User: How does this minibinder sit on its target, a putative nickel-responsive regulator?

Target: MSGKDELVRFGVSMPSDLIQQFDQYINVQGYTNRSEAIRDLVRKAMLQPGRIPPEQLVAGTIVMVYDHHVSELPLVLMELQHQYHSHIISNMHVHLNHEQCLEIIAVRGRMDKLRELQEQIQVHRGVLYCELSVTYVDEGGHGDHHHDHGHDHGHGHGHAHPHRHSHE

Starting design: GKRILIQIGPFDGENVPIIRFEKDGEEKEIIIERKEDESDSEFFKRAMKLFYKIWAELLEELEKEEQ

Structure prediction before any mutation:
């Protein structure tokens, strides 16, 4: 029995509307079949969060899309952002269409704190999309070993998220 | 199409934050100066309240035009 070259098969059950959306994603992204697309998604998921230590200083963005008619969501977002004020560099709101807003929150700080913020946003009703993207901050503190604020340097790049933005 | 774009920042401790937005085809800027004895948290909260107030006003105006 060869374990190195052997493919393992497994089955999953999904709602039919979800799998239809997935098949549309496959076509848009140029995948040839579901298996290819699933392998790519699994690889991306397994590599991203485990490579950045919780204490690592990072900078980046939380990009979210939400339904602005959800009456409590703006207050919840405001309170969460106030709770994490030291981690927020800037904020941008864009009215996408009659129902949806795009919000881009430029962030900095410890990876575990930024993840907590993103996770607390993602769970609310009306949030349709929420992704944290980060990159390492250059620790160019001259002549000392302490971390400076991450806002001096840094680019919010840690994911190939354009492929995950599609939602018809 | 008709869009609303509004942004605020930076909150880096080095630069004074500015709210930037467009109204009636003109770009507007509001400089947010820290008050005497205002903590970072109090400053951020006051700045964000103003930011969201302006956002709500712009959204309300857009929705009226679309009716």

Expert: Every structure and effect here is computed, without experimental confirmation. The binder's first strand pairs with a target strand, with Ile4, Ile6 and Ile8 making backbone hydrogen bonds to the target's His95, His93 and Asn91. The binder's helix lies across that strand and the target helix carrying Met78, Gln81 and His82. Each candidate is compared with the baseline, the best design so far.

User: True or false: Phe11 to Leu weakens predicted binding.

Expert: True, greatly, and no reliable pose emerges. The binder's loop residue Phe11 hydrogen-bonds to the target's Ile89 and Arg108 through its backbone. Leucine could do likewise, so the contacts don't explain the loss.

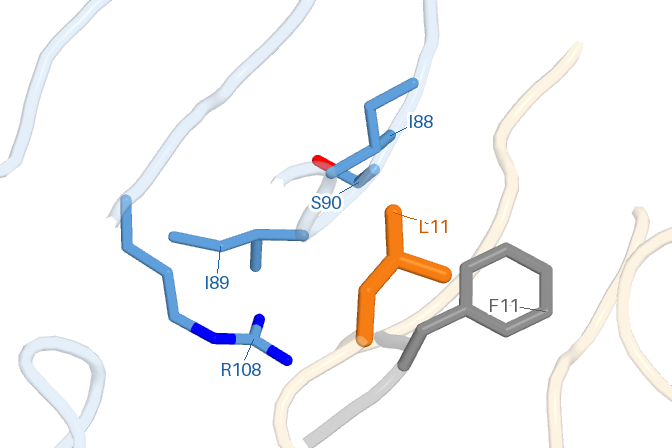
Phe11 to Leu, overlaid on the baseline pose near target Ile89 and Arg108, with the old side chain gray, the new orange and target residues blue. Each close-up shows one of several predicted models, with close polar atoms joined by dashes; the discussion ignores those that don't recur across predictions.

User: In which direction do Leu5 to Gln and Phe11 to Thr push predicted binding?

Expert: Steeply downward, with no dependable placement. In the baseline, Leu5 rests against the target's Met92, which may suit polar glutamine less. Replacing Phe11 could also be responsible.

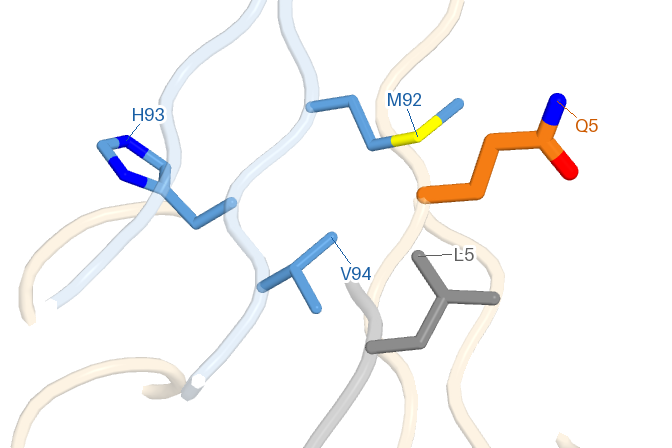
Leu5 to Gln, overlaid on the baseline pose near target Met92 and Val94.

User: Is modelled binding diminished with Lys45 to Arg and Phe51 to Met?

Expert: Yes, diminished. Arg45 stays against the target's His82, adding a hydrogen bond to it and a salt bridge to Glu79. Met51 keeps the target's His93 but loses Asn91. That loss may outweigh the gains, though neither substitution is isolated.

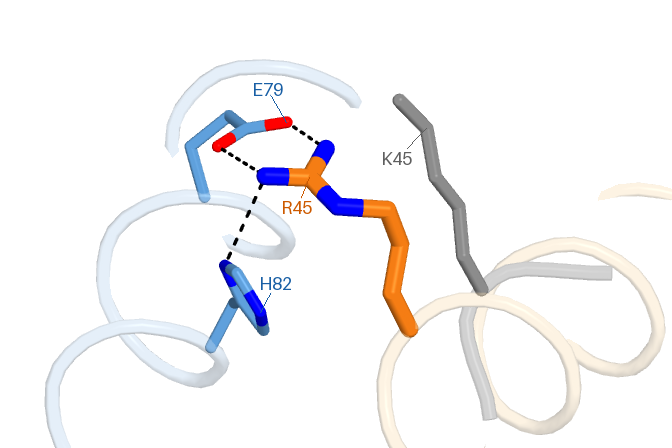
Lys45 to Arg beside target Glu79 and His82.

User: Explain briefly how Phe44 to Leu and Glu63 to Gln change predicted binding.

Expert: They erode it severely, leaving the pose uncertain. Phe44 nestles among the target's Gln81, His82, His85 and Ile88, while Glu63 only grazes its His68 and His69. Losing the ring seems the likelier cause.

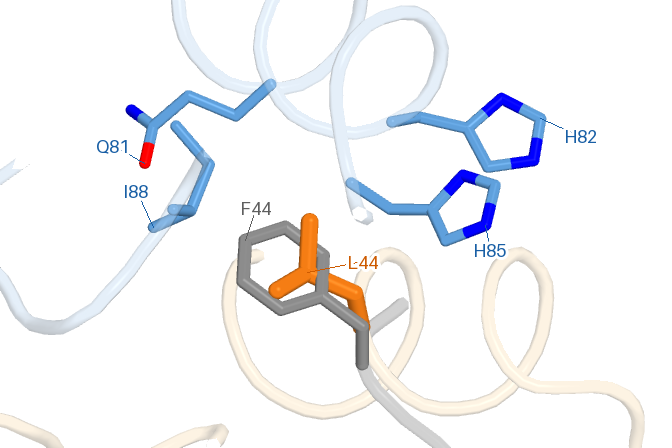
Phe44 to Leu among target Gln81, His82, His85 and Ile88.

User: Is predicted binding preserved with Gln7 to Glu and Lys45 to Tyr?

Expert: Preserved and improved, so both enter the baseline. Glu7 touches the target's Met92 as glutamine does, while Tyr45 covers Met78 as well as His82. The binder's Tyr52, Trp55 and Leu59 gain contacts too. The broad ring plausibly helps, but the credit belongs to the pair.

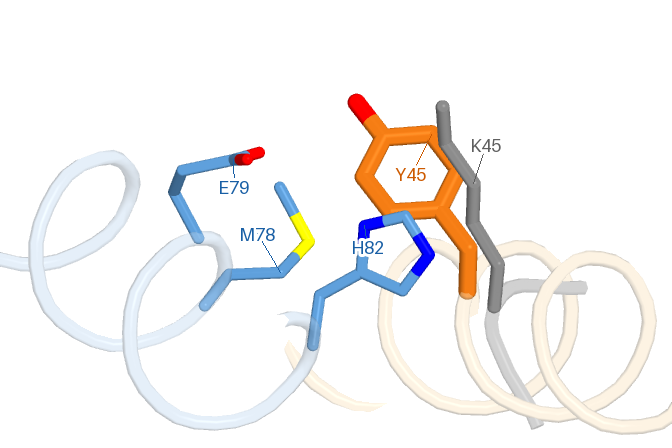
Lys45 to Tyr beside target Met78, Glu79 and His82.

User: True or false: Glu7 to His weakens predicted binding.

Expert: False, it strengthens it, and His7 joins the baseline. It keeps the target's Met92 and also reaches Ser90, suggesting that a flat, polar ring covers this strand better.

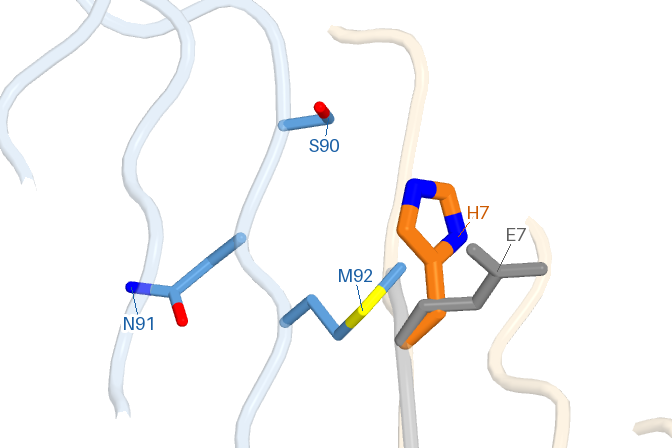
Glu7 to His beside target Ser90 and Met92.

User: Which way does Phe51 to His push computed binding?

Expert: Upward, and it is carried forward. Histidine retains phenylalanine's packing against the target's Asn91 and His93 and adds a hydrogen bond to Asn91. This polar patch apparently suits a ring that can also hydrogen-bond.

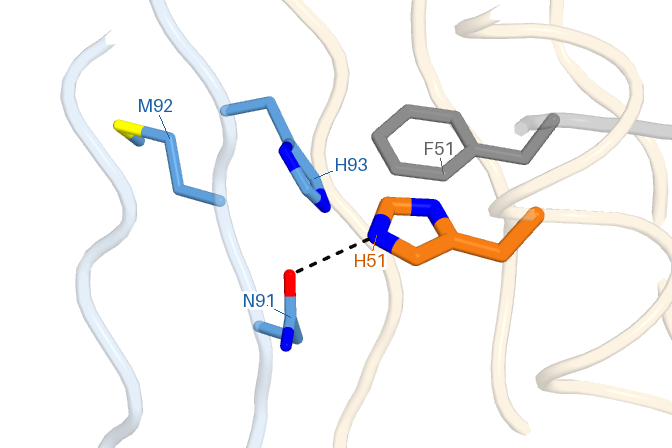
Phe51 to His beside target Asn91 and His93.

User: Is predicted binding diminished by Asp12 to His?

Expert: No, it is about the same, so Asp12 stays. Aspartate just brushes the target's Arg108, whereas histidine touches its Ser86 and hydrogen-bonds to the backbone of His85 and Ile88. These extra contacts bring no evident benefit.

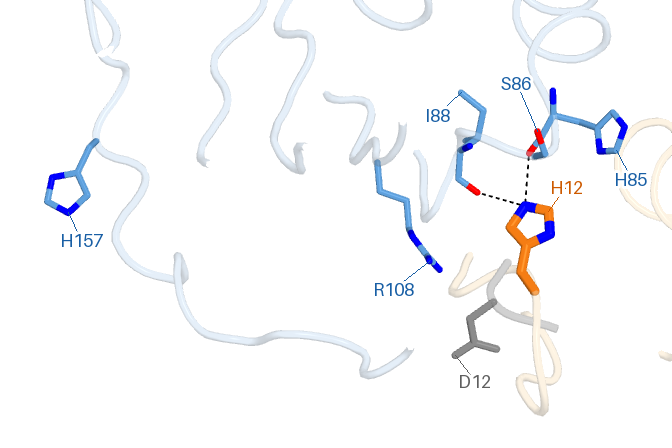
Asp12 to His near target His85, Ser86, Ile88 and Arg108.

User: How does Leu59 to Asn change modelled binding?

Expert: It erodes it. Leucine fits against the target's His68, His95 and Cys101, while asparagine offers only a hydrogen bond to His95. The binder's Ile4 also loses its packing on that histidine. One polar bond seems a poor trade for nonpolar coverage.

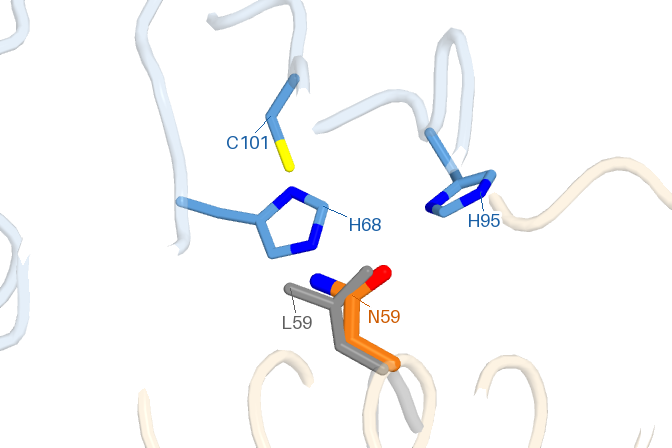
Leu59 to Asn near target His68, His95 and Cys101.

User: Is predicted binding preserved with Ile6 to Thr and Tyr52 to Phe?

Expert: No, it's sharply reduced. Thr6 keeps the backbone bond to the target's His93 but loses the packing. Without a hydroxyl, Phe52 gives up hydrogen bonds to the target's Gln81 and Glu103, and it also leaves Pro74 and Leu77. The binder's His7, His51 and Trp55 lose hydrogen bonds too. Either substitution could contribute.

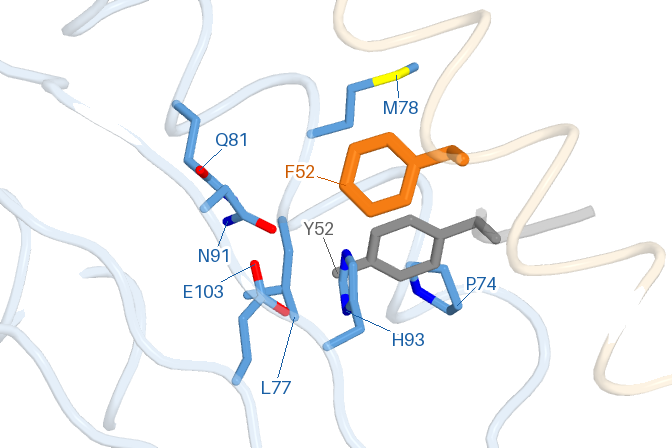
Tyr52 to Phe among target Pro74, Leu77, Met78, Gln81, His93 and Glu103.

User: True or false: Ile8 to Phe with Tyr52 to Lys weakens predicted binding.

Expert: True, by a wide margin. Phe8 maintains isoleucine's contacts with the target's Asn91, but Lys52 retains only Met78 of tyrosine's partners, and the binder shifts. A flexible, charged chain probably fills this site poorly, although the bulkier Phe8 may share the blame.

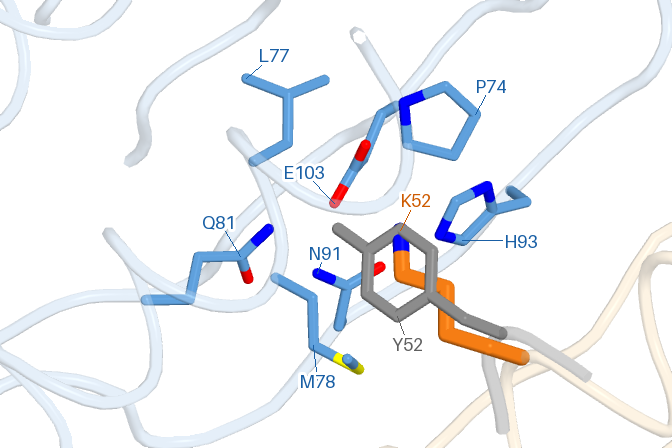
Tyr52 to Lys among target Met78, Gln81, His93 and Glu103.

User: In which direction does Ile4 to Leu push predicted binding?

Expert: Nowhere much, so Ile4 remains. Leucine loses the packing against the target's His95 but keeps the backbone hydrogen bond, which may be what matters here.

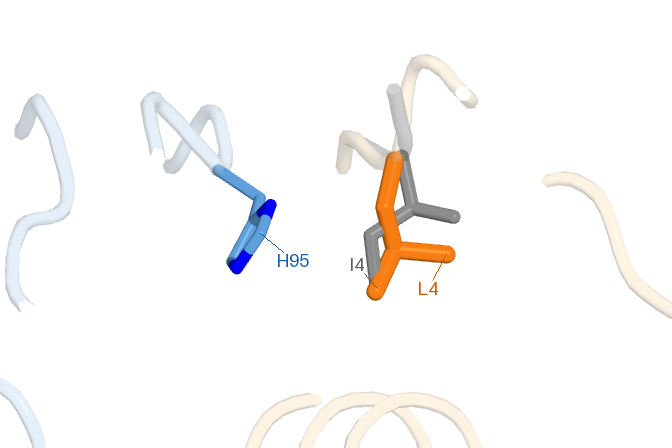
Ile4 to Leu beside target His95.

User: Is computed binding diminished by Tyr52 to Met?

Expert: Yes, drastically, and the binder finds no trustworthy pose. Methionine is hydrophobic but lacks tyrosine's ring and the hydroxyl that reaches the target's Gln81 and Glu103. This lone substitution shows that Tyr52 itself matters to the prediction.

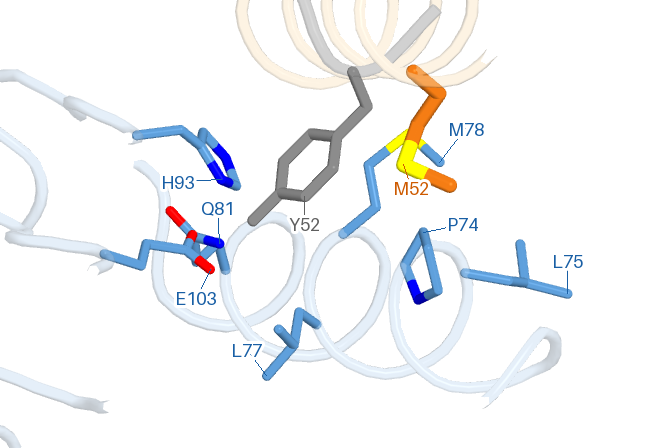
Tyr52 to Met, overlaid on the baseline pose near target Met78, Gln81, His93 and Glu103.

User: Explain briefly what Leu59 to Ala does to predicted binding.

Expert: It lowers it. Alanine makes no lasting contact with the target's His68, His95 or Cys101, and the binder's Trp55 loses its hydrogen bond to the target's Tyr66. Together with the asparagine result, this suggests a need for nonpolar bulk.

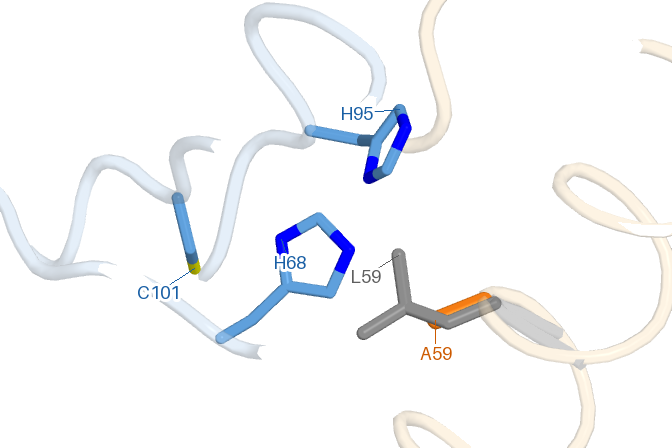
Leu59 to Ala near target His68, His95 and Cys101.

User: Is modelled binding preserved with Glu63 to Trp?

Expert: Yes, essentially, and the baseline keeps Glu63. Glutamate by now hydrogen-bonds to the target's His68 and His69, while tryptophan lies against its His69 and His98. The two arrangements seem interchangeable.

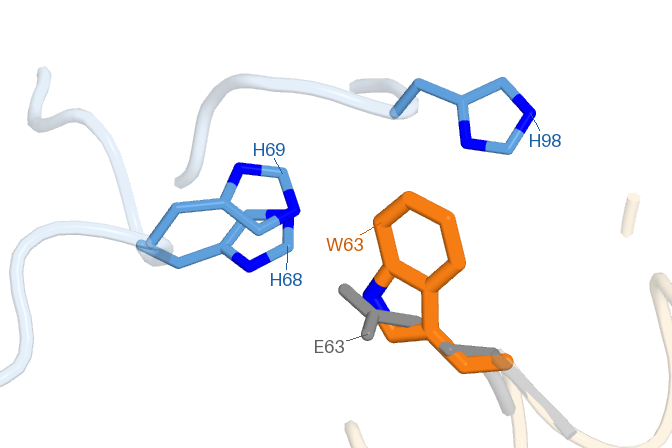
Glu63 to Trp near target His68, His69 and His98.

User: True or false: Asp12 to His with Ser41 to Asn weakens predicted binding.

Expert: False, it barely shifts, and neither is adopted. His12 again reaches the target's His85, Ser86 and Ile88. Asn41 keeps one hydrogen bond to the target's His82, dropping serine's backbone bond while packing against His82 and His85, perhaps an even exchange.

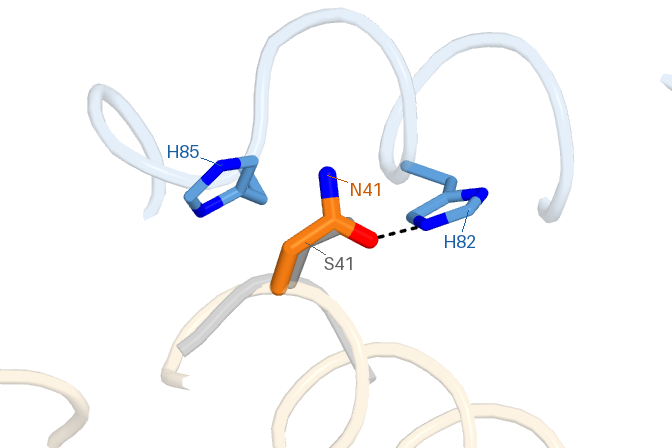
Ser41 to Asn beside target His82 and His85.

User: Which way do His7 to Ile and Phe44 to Asn push predicted binding?

Expert: Far downward. Ile7 keeps the target's Met92 but loses the packing and hydrogen bond at Ser90. Asn44 hydrogen-bonds to the target's His82 yet no longer reaches Gln81 or Ile88. Both remove a ring and reduce coverage, so their effects can't be separated.

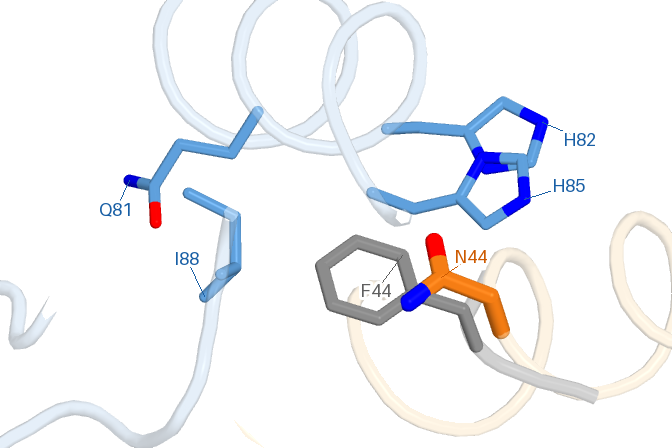
Phe44 to Asn among target Gln81, His82, His85 and Ile88.

User: Which design comes out best?

Expert: The one carrying His7, Tyr45 and His51. It has a confidently modelled interface and is predicted to bind far better than the start.

Final design: GKRILIHIGPFDGENVPIIRFEKDGEEKEIIIERKEDESDSEFFYRAMKLHYKIWAELLEELEKEEQ

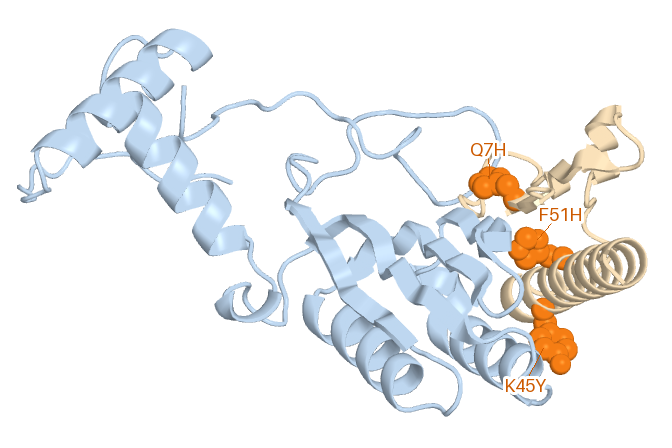
The final complex, target pale blue and binder pale orange, with side chains that differ from the start as orange spheres.

User: What does this target want from a binder?

Expert: The predictions favor a strand paired through binder positions 4, 6 and 8, beside a helix rich in aromatic rings. Tyr52 stands out, packing between the target's helix and strand while hydrogen-bonding to Gln81 and Glu103. Histidines at binder positions 7 and 51 suit the target's polar Ser90 and Asn91, and Leu59 supplies nonpolar bulk against its His68, His95 and Cys101. The predictions also favor keeping the binder's Phe11 and, on evidence from paired substitutions only, Phe44 and Tyr45.

Binder positions 4, 12, 41 and 63 tolerate the substitutions tried without gaining from them. The modelled outcomes argue against replacing Tyr52 or Phe11, making position 59 small or polar, or giving up broad packing for a single hydrogen bond.